# Antibody substitutions against a cold-shock protein

Target, a cold-shock protein from Gammaproteobacteria: MRDQGRLVEWFDEKGYGFIQPDDAEKERVFLHIKDFARPVPRPIIGCALEYLVILDERGRFRAQQVTYLKASQTRKALKPTKTQSSFQTSPWSAM

Starting antibody Fv, with VH and VL each numbered sequentially: VH: QVQLQQPGAELVKPGASVKLSCKASGYTFTDASFHWVKQRPGRGLEWIGRIDVEVGAAAYNEKFKSKATLQVDKPSSTAYMQLSSLTSEDSAVYYCARRDRGEDGSYYYWGQGTTLTVSS VL: QAVVTQESALTTSPGETVTLTCRSSTGAIGTSIIANWVQEKPDHLFTGLIGGTSNRNPGVPARFSGSLIGDKAALTITGGQTEDEAIYFCALRSPVGVVFGGGTKLTVL

Co-folded model of the target and the binder:
Amino acid sequence: MRDQGRLVEWFDEKGYGFIQPDDAEKERVFLHIKDFARPVPRPIIGCALEYLVILDERGRFRAQQVTYLKASQTRKALKPTKTQSSFQTSPWSAM
Amino acid sequence: QVQLQQPGAELVKPGASVKLSCKASGYTFTDASFHWVKQRPGRGLEWIGRIDVEVGAAAYNEKFKSKATLQVDKPSSTAYMQLSSLTSEDSAVYYCARRDRGEDGSYYYWGQGTTLTVSS
Amino acid sequence: QAVVTQESALTTSPGETVTLTCRSSTGAIGTSIIANWVQEKPDHLFTGLIGGTSNRNPGVPARFSGSLIGDKAALTITGGQTEDEAIYFCALRSPVGVVFGGGTKLTVL
């Protein structure tokens, strides 16, 4: 089963970042640029991703075979907590 | 080499709030995760929560969600935990522990702890 | 609600090998749960020993090793020394948080 989440942190000089799973209670998942299923340029914060999660030998939850998720496939239309439109107009949601 | 400095003791009155600090020195503050742990005599260790420094995202043990608030201040390289509505049950030693979220994500480095005494 | 179980106390002698264990009541250590080991010495001196099942923290003596044995995490001290007398906590990290075991008091006689 592939998980879905959004890229919320990216450390470009180090080549890694973190995915927030759609399940807000879950720990963020480590993602290295090489974990994308196909080579990508610099990943964009806020983008929706689909991935497998493994436990790596360094004790991290790590993403594997990462792909961009099309908007029609994302849980972004997820039954959002109906936080009013202000949620959608926040700088964070404008990604 | 990461070093974590916590004040040794805090004395506060019931009903007040306190803000405990954990000052980091070392290589990188922004890609770290800070965990907070409570220890009472004879009671072992309780995980309070963690905060990821770069975006300030925090997660909490359900038991502490209404008691603790975690914060970071990047300019001062300091993690904070605020405890509210203090009672004698909050008297304990509180530790911060840092984990590198990147290349050395396996390791935790512990502070020396702050002894909080809540007394009238 | 996961319960993390450790031996309450163990006794060993200098030069002997001892193994401490840690079990989760509900989780699969090593596949979805990460085991860490922490040493507490007198005056609340906490030292991280093992991260990610088997990775020793820098500066931790090689006599400390972490492993999986079946569904348990294990901390093995090979050739134990008198300064290893301490309380050893297992900390289990899942995607949603951390749960500590009750700690094992190791006595070295």

All structures and changes in binding described here are predicted by computation, not measured.

## VH A58T

Q: VH Ala58, in CDR-H2, has no steady target contact. What does threonine do here?

A: Predicted binding is about the same, so the starting design remains the baseline. Thr58 only grazes target Ala24 and Glu25, probably too lightly to matter.

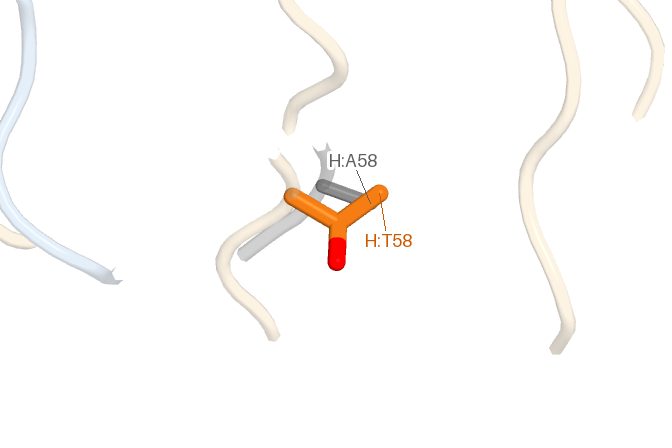
VH A58T, with the old side chain gray and the new one orange; target residues, blue in close-ups, are too distant to appear. Here and below, any dashes link polar atoms that lie close in one sampled model; some don't hold up in repeat predictions, and the text doesn't count them.

## VH E54K and V55N

Q: In CDR-H2, VH Glu54 rests against target Glu9, and VH Val55 brushes target Val8. How do lysine and asparagine compare?

A: Predicted binding is weaker, and the baseline stays. Lys54 forms a salt bridge with target Glu9, Asn55 skims target Gln20 and Arg28, and VH Arg101 leaves target Phe18. The new charge pair apparently cannot offset the other changes.

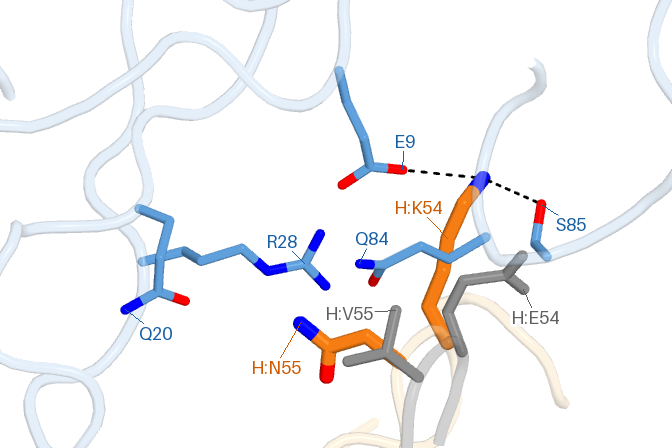
VH E54K and V55N with target Glu9, Gln20 and Arg28.

## VH E103S and VL R93G

Q: VH Glu103 (CDR-H3) makes a backbone hydrogen bond to target Arg58. VL Arg93 (CDR-L3) salt-bridges target Glu27 and hydrogen-bonds to the target Gly59 backbone. What follows when both shrink?

A: The predicted loss is large, and both substitutions are dropped. No reliable pose emerges. Glycine cannot reproduce arginine's side-chain bonds, a plausible cause, though neither change is tested alone.

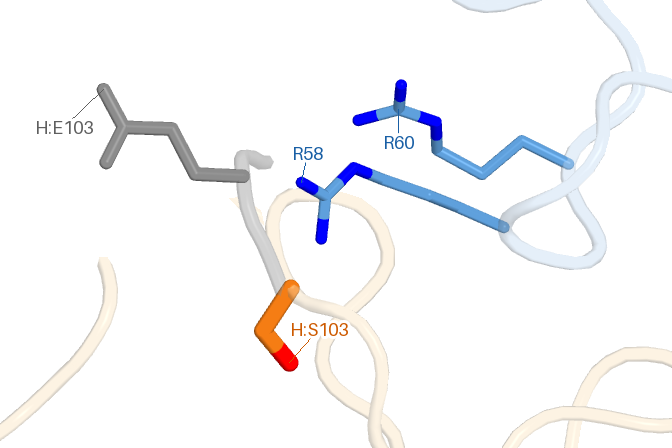
VH E103S overlaid on the baseline pose, with target Arg58 and Arg60.

## VL I33L

Q: VL Ile33, in CDR-L1, lightly touches target Leu55. Does its isomer leucine behave differently?

A: Predicted affinity increases, and this design becomes the baseline. Leu33 touches target Leu55 just as lightly, so the contacts do not explain the gain.

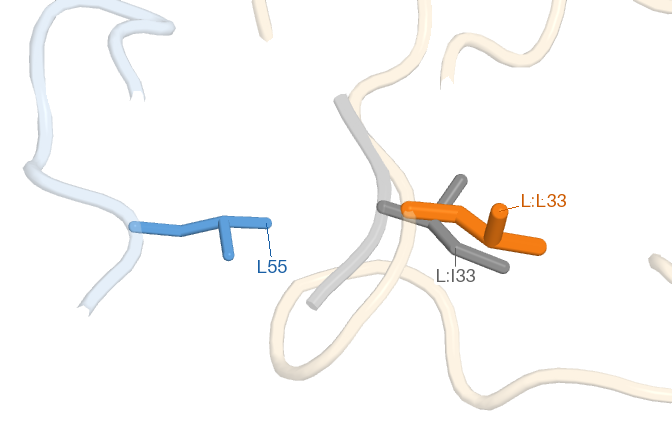
VL I33L beside target Leu55.

## VH R101Y and S106D

Q: In CDR-H3, VH Arg101 lies against target Phe18 and Arg28, bonding to the latter's backbone and salt-bridging target Glu27. VH Ser106 skims target Arg58, Gly59 and Arg60. What do tyrosine and aspartate bring?

A: They bring a predicted gain and are kept. Tyr101 still meets target Phe18 and Arg28, while Asp106 grazes target Arg60. The pose shifts: VH Val55 settles against target Val8 and Gln20, and VH Glu103 against target Lys14, although VH Asp31 leaves target Phe18 and VL Arg93 loses its bond to target Gly59. Tyrosine may help by preserving packing without placing positive charge beside target Arg28.

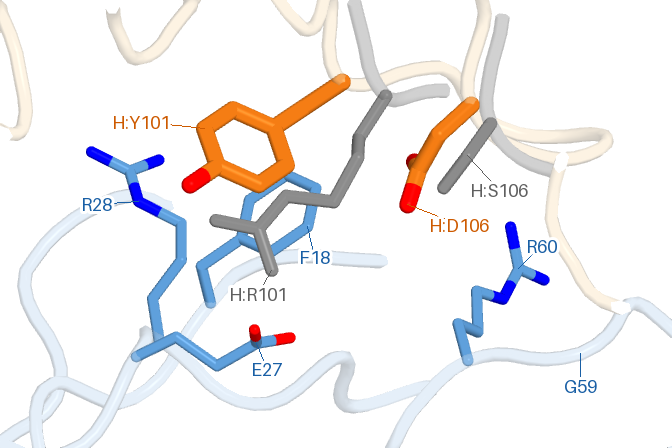
VH R101Y and S106D with target Phe18, Glu27, Arg28 and Arg60.

## VH Y101R, VL S32A and VL I34M

Q: VH Tyr101 contacts target Phe18 and Arg28. In CDR-L1, VL Ser32 brushes target Leu55 and Phe61, while VL Ile34 nestles against target Leu55, Gly59, Arg60 and Phe61. How does replacing all three fare?

A: Predicted binding is much weaker, so the baseline holds. Met34 keeps isoleucine's partners, Ala32 grazes target Phe61, and VH Glu103 loses its salt bridge to target Lys14. Arg101 again puts positive charge near target Arg28, which may contribute.

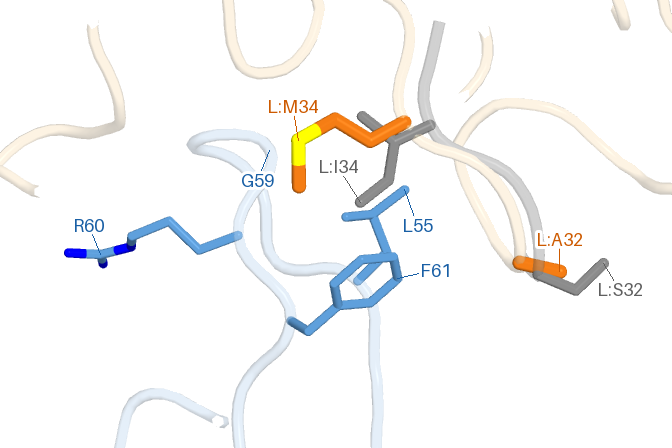
VL I34M and S32A with target Leu55, Gly59, Arg60 and Phe61.

## VH D31S and A58T

Q: VH Asp31, in CDR-H1, salt-bridges target Arg28 and sits near target Glu9. VH Ala58 now grazes target Ala24 and Glu25. What happens with serine and threonine?

A: The design outperforms the baseline in silico and replaces it. Ser31 hydrogen-bonds to target Glu9, while Thr58 remains peripheral. Since A58T alone was neutral earlier, the likelier cause is serine turning a repulsion between acids into a hydrogen bond.

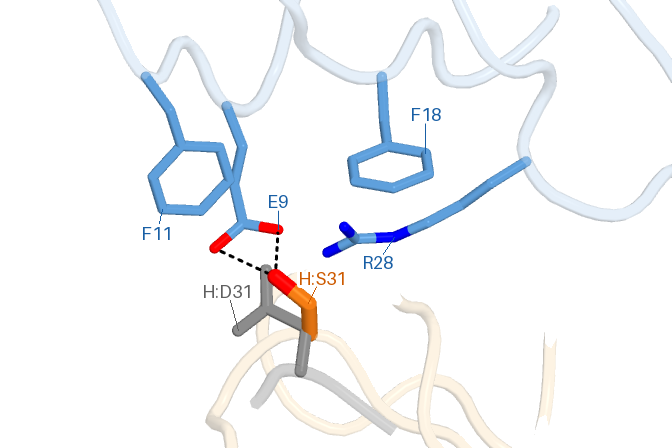
VH D31S with target Glu9, Phe11, Phe18 and Arg28.

## VH D52N, VH D104Y and VL G30D

Q: VH Asp52 (CDR-H2) salt-bridges target Arg28. VH Asp104 (CDR-H3) skims target Arg58 and Arg60, and VL Gly30 (CDR-L1) skims target Leu55. What is the effect of changing them together?

A: Predicted affinity decreases sharply, and none is kept. Tyr104 gains packing and a backbone hydrogen bond with target Arg58, and Asp30 stays marginal. Asn52 hardly reaches target Arg28, making the lost salt bridge the leading suspect.

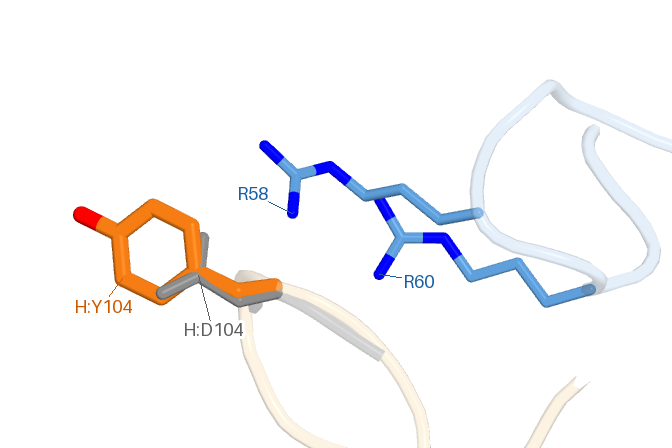
VH D104Y with target Arg58 and Arg60.

## VH E54L, VH Y108T and VL P95E

Q: VH Glu54 sits near the like-charged target Glu9, and VH Tyr108 (CDR-H3) has no steady contact. VL Pro95 (CDR-L3) leans on target Lys26 and Phe61 and bonds backbone to backbone with target Glu27. How do their replacements fare?

A: Predicted binding is stronger, and all three enter the baseline. Leu54 packs against target Val8, Glu9 and Phe87, while Thr108 makes no steady contact. Glu95 keeps proline's contacts but lies near the acidic target Asp3. VH Tyr101 gains a hydrogen bond to target Glu27, and VL Arg93 regains its bond to target Gly59. Exchanging repulsion for nonpolar packing at VH 54 is a plausible reason, though not isolated.

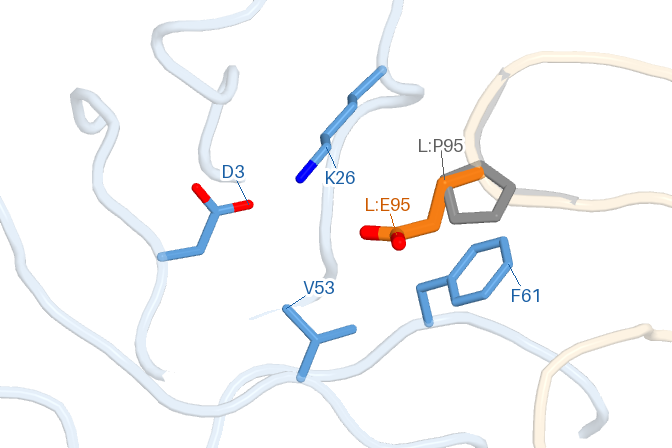
VL P95E with target Asp3, Lys26, Val53 and Phe61.

## VH F29S and VL E95R

Q: VH Phe29 (CDR-H1) rests on target Trp92, and VL Glu95 contacts target Lys26, Glu27 and Phe61 near Asp3. What do a smaller side chain and a reversed charge do?

A: Predicted affinity hardly moves, and the baseline stays. Ser29 loses contact. Arg95 adds a salt bridge to target Asp3 and packing with target Val53, but sits near the positive target Lys26. These effects may cancel.

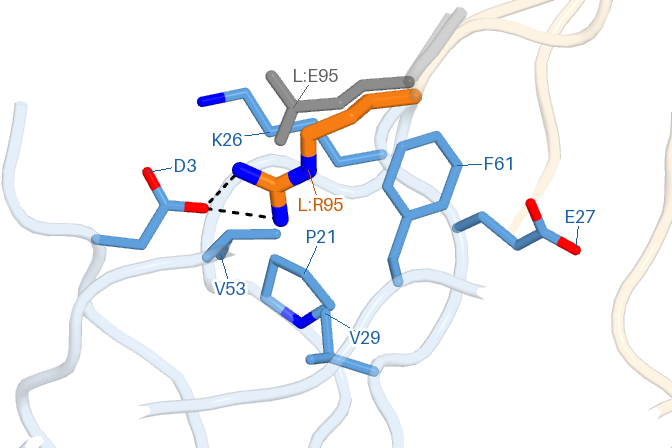
VL E95R with target Asp3, Lys26, Glu27, Val53 and Phe61.

## VH D52Q and Y107I

Q: VH Asp52 pairs with target Arg28, and VH Tyr107 (CDR-H3) brushes target Trp92. What comes of glutamine and isoleucine?

A: A large predicted loss leaves the baseline in place. Gln52 packs and hydrogen-bonds with target Arg28, Ile107 has no steady contact, and VL Arg93 loses its bond to target Gly59. A neutral hydrogen bond seems a poor replacement for the charge pair.

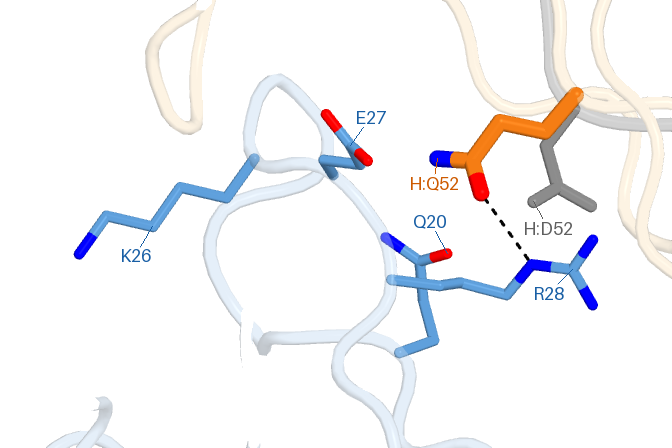
VH D52Q with target Gln20, Lys26, Glu27 and Arg28.

## VH V55Y, VL G30H and VL I34Q

Q: VH Val55 meets target Val8 and Gln20, VL Gly30 grazes target Leu55, and VL Ile34 covers the target's Leu55 and Phe61 patch. How do larger or more polar residues compare?

A: The design underperforms badly in silico and is set aside. In a shifted pose, Tyr55 loses target Gln20 and His30 stays marginal. Gln34 bonds to the target Gly59 backbone but loses packing with target Arg60. Bulk at VH 55 or polarity at VL 34 could be responsible.

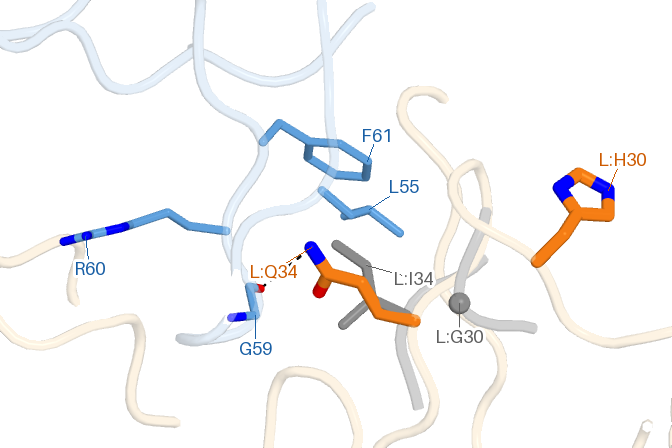
VL I34Q and G30H with target Leu55, Gly59, Arg60 and Phe61.

## VH V55T and R99L

Q: VH Val55 sits against target Val8 and Gln20, while VH Arg99 (CDR-H3) now only skims target Glu27. Do threonine and leucine change anything?

A: Predicted binding is essentially level, and neither is adopted. Thr55, similar to valine in shape, keeps the packing and hydrogen-bonds to target Gln20. Leu99 remains marginal. VL Arg93 loses its bond to target Gly59, perhaps offsetting the new one.

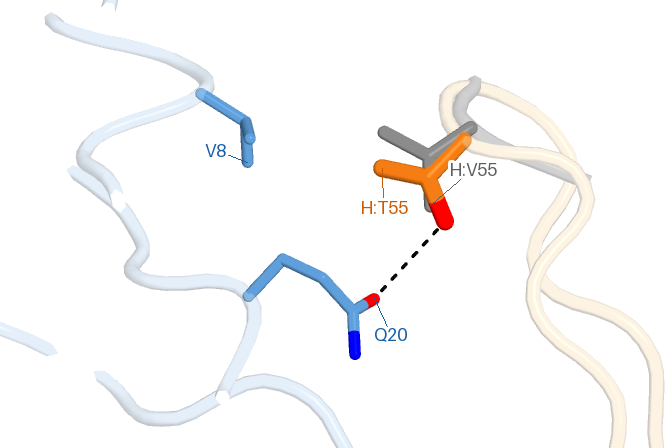
VH V55T with target Val8 and Gln20.

## VH Y27L

Q: VH Tyr27, in CDR-H1, makes no lasting target contact. What does leucine do?

A: There is no clear predicted change, so the baseline stands. Leu27 also lacks steady contact, which probably explains the indifference.

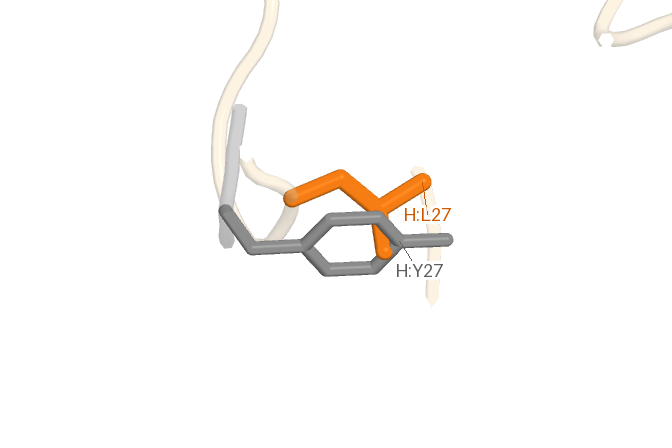
VH Y27L, with no target residue near enough to draw.

## VH F29R and Y107T

Q: VH Phe29 lies against target Trp92, which VH Tyr107 also brushes. What if they become arginine and threonine?

A: The design roughly matches the baseline in silico and is not kept. The pose shifts, Arg29 meets target Phe11, Thr107 makes no steady contact, and VH Asp104 salt-bridges target Arg58. The new contacts may compensate for the old.

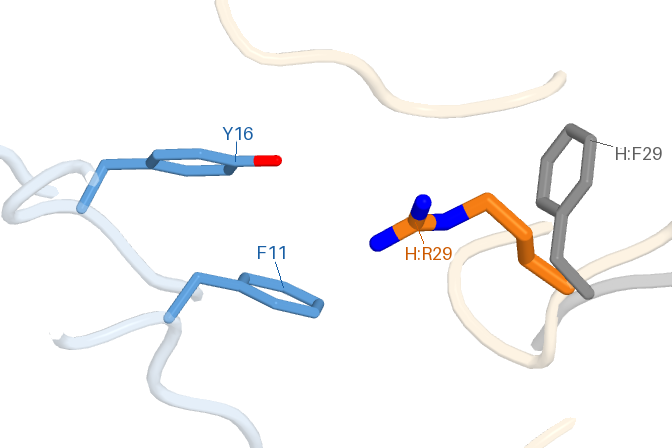
VH F29R with target Phe11 and Tyr16.

## VH D52H, L54Q and T58A

Q: VH Asp52 pairs with target Arg28, VH Leu54 contacts target Val8, Glu9 and Phe87, and VH Thr58 grazes target Ala24 and Glu25. How does this altered CDR-H2 fare?

A: Predicted affinity decreases greatly, and the baseline is retained. The pose shifts, His52 touches target Arg28 without a salt bridge, Gln54 keeps only target Glu9, and Ala58 stays peripheral. Lost charge pairing and nonpolar packing probably both contribute.

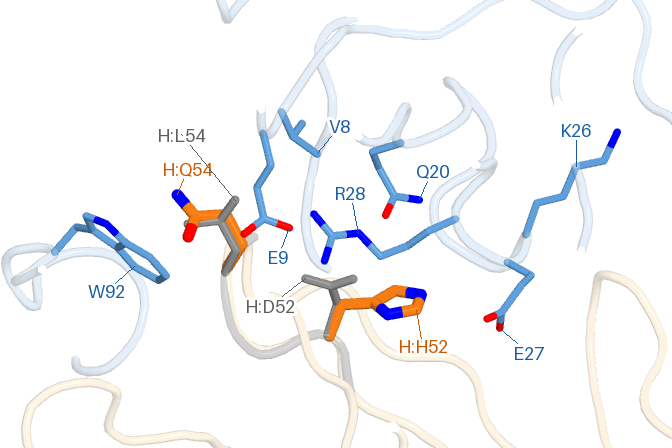
VH L54Q and D52H with target Val8, Glu9 and Arg28.

## VH T58R

Q: VH Thr58 just reaches target Ala24 and Glu25. What does a long, positive side chain do here?

A: Predicted affinity is about the same, and threonine stays. Arg58 grazes the same residues without forming a salt bridge, suggesting a tolerant edge position.

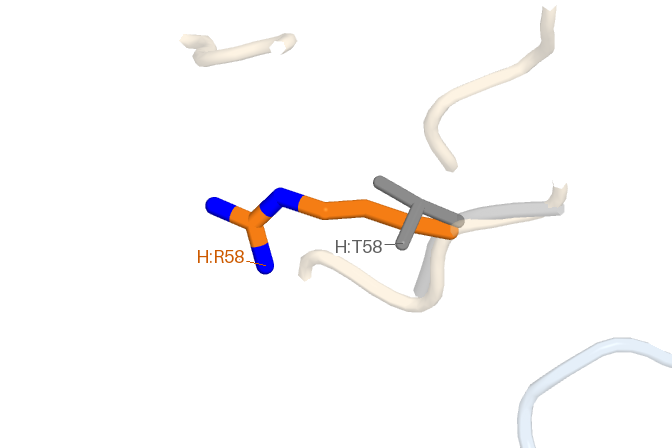
VH T58R, with no target residue close enough to show.

## VH F29L and R50Y

Q: VH Phe29 rests on target Trp92. VH Arg50 (CDR-H2) lies against target Glu27 and hydrogen-bonds to the target Glu25 backbone. How do leucine and tyrosine compare?

A: Predicted binding is weaker, and both are dropped. Leu29 loses contact, Tyr50 bonds instead to the backbone of target Ala24 and Lys26, and VL Val96 leaves target Glu25. Other designs replacing Phe29 were neutral, so removing positive charge beside this acidic loop is the likelier cause.

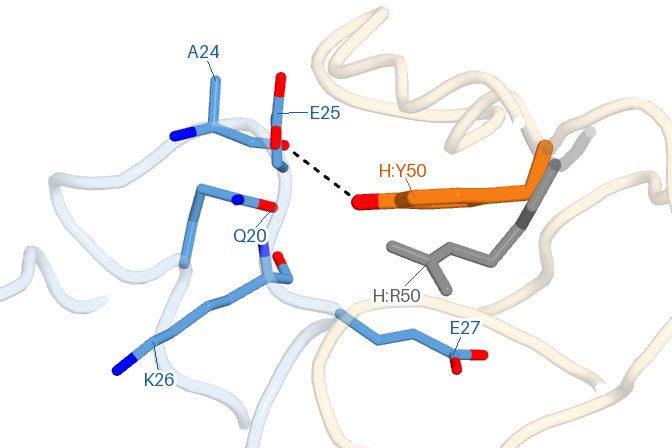
VH R50Y with target Ala24, Glu25, Lys26 and Glu27.

## The substitutions carried forward

The best design carries VH D31S, E54L, A58T, R101Y, S106D and Y108T, with VL I33L and P95E. Its predicted binding is far stronger than the starting design's, and its interface is modelled with confidence.

Final sequence: VH: QVQLQQPGAELVKPGASVKLSCKASGYTFTSASFHWVKQRPGRGLEWIGRIDVLVGATAYNEKFKSKATLQVDKPSSTAYMQLSSLTSEDSAVYYCARRDYGEDGDYTYWGQGTTLTVSS VL: QAVVTQESALTTSPGETVTLTCRSSTGAIGTSLIANWVQEKPDHLFTGLIGGTSNRNPGVPARFSGSLIGDKAALTITGGQTEDEAIYFCALRSEVGVVFGGGTKLTVL

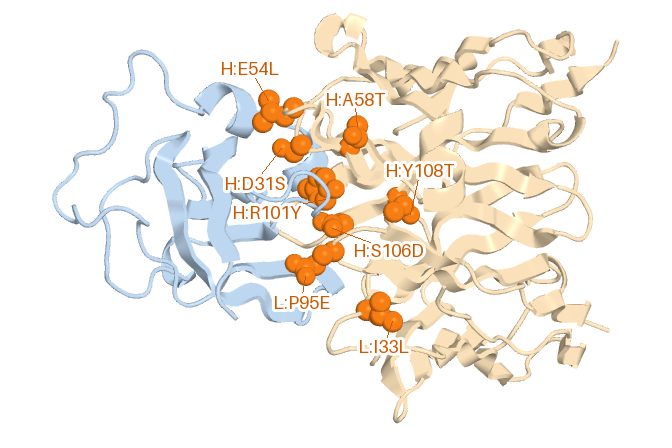
The final complex, with the target pale blue, the binder pale orange and the substituted side chains as orange spheres.

## What this target wants from a binder

The predictions favor complementary charges around target Glu27 and Arg28: aspartate at VH 52 for the arginine, and arginines at VH 50 and VL 93 for the glutamate. They also favor retaining VH Glu103, which pairs with target Lys14. Uncharged residues appear preferable where like charges would meet, with tyrosine at VH 101 against target Phe18 and Arg28, and serine at VH 31 beside target Glu9.

For packing, they favor leucine at VH 54 and a compact valine or threonine at VH 55 around target Val8. Around target Leu55, they favor leucine at VL 33 and isoleucine at VL 34. VH 27, 29 and 58 and VL 95 appear tolerant.

Every design that replaces VH Asp52, VL Ile34 or VL Arg93 shows a large predicted loss, always alongside other substitutions. The predictions argue against disturbing these residues, even when the replacement offers a new hydrogen bond.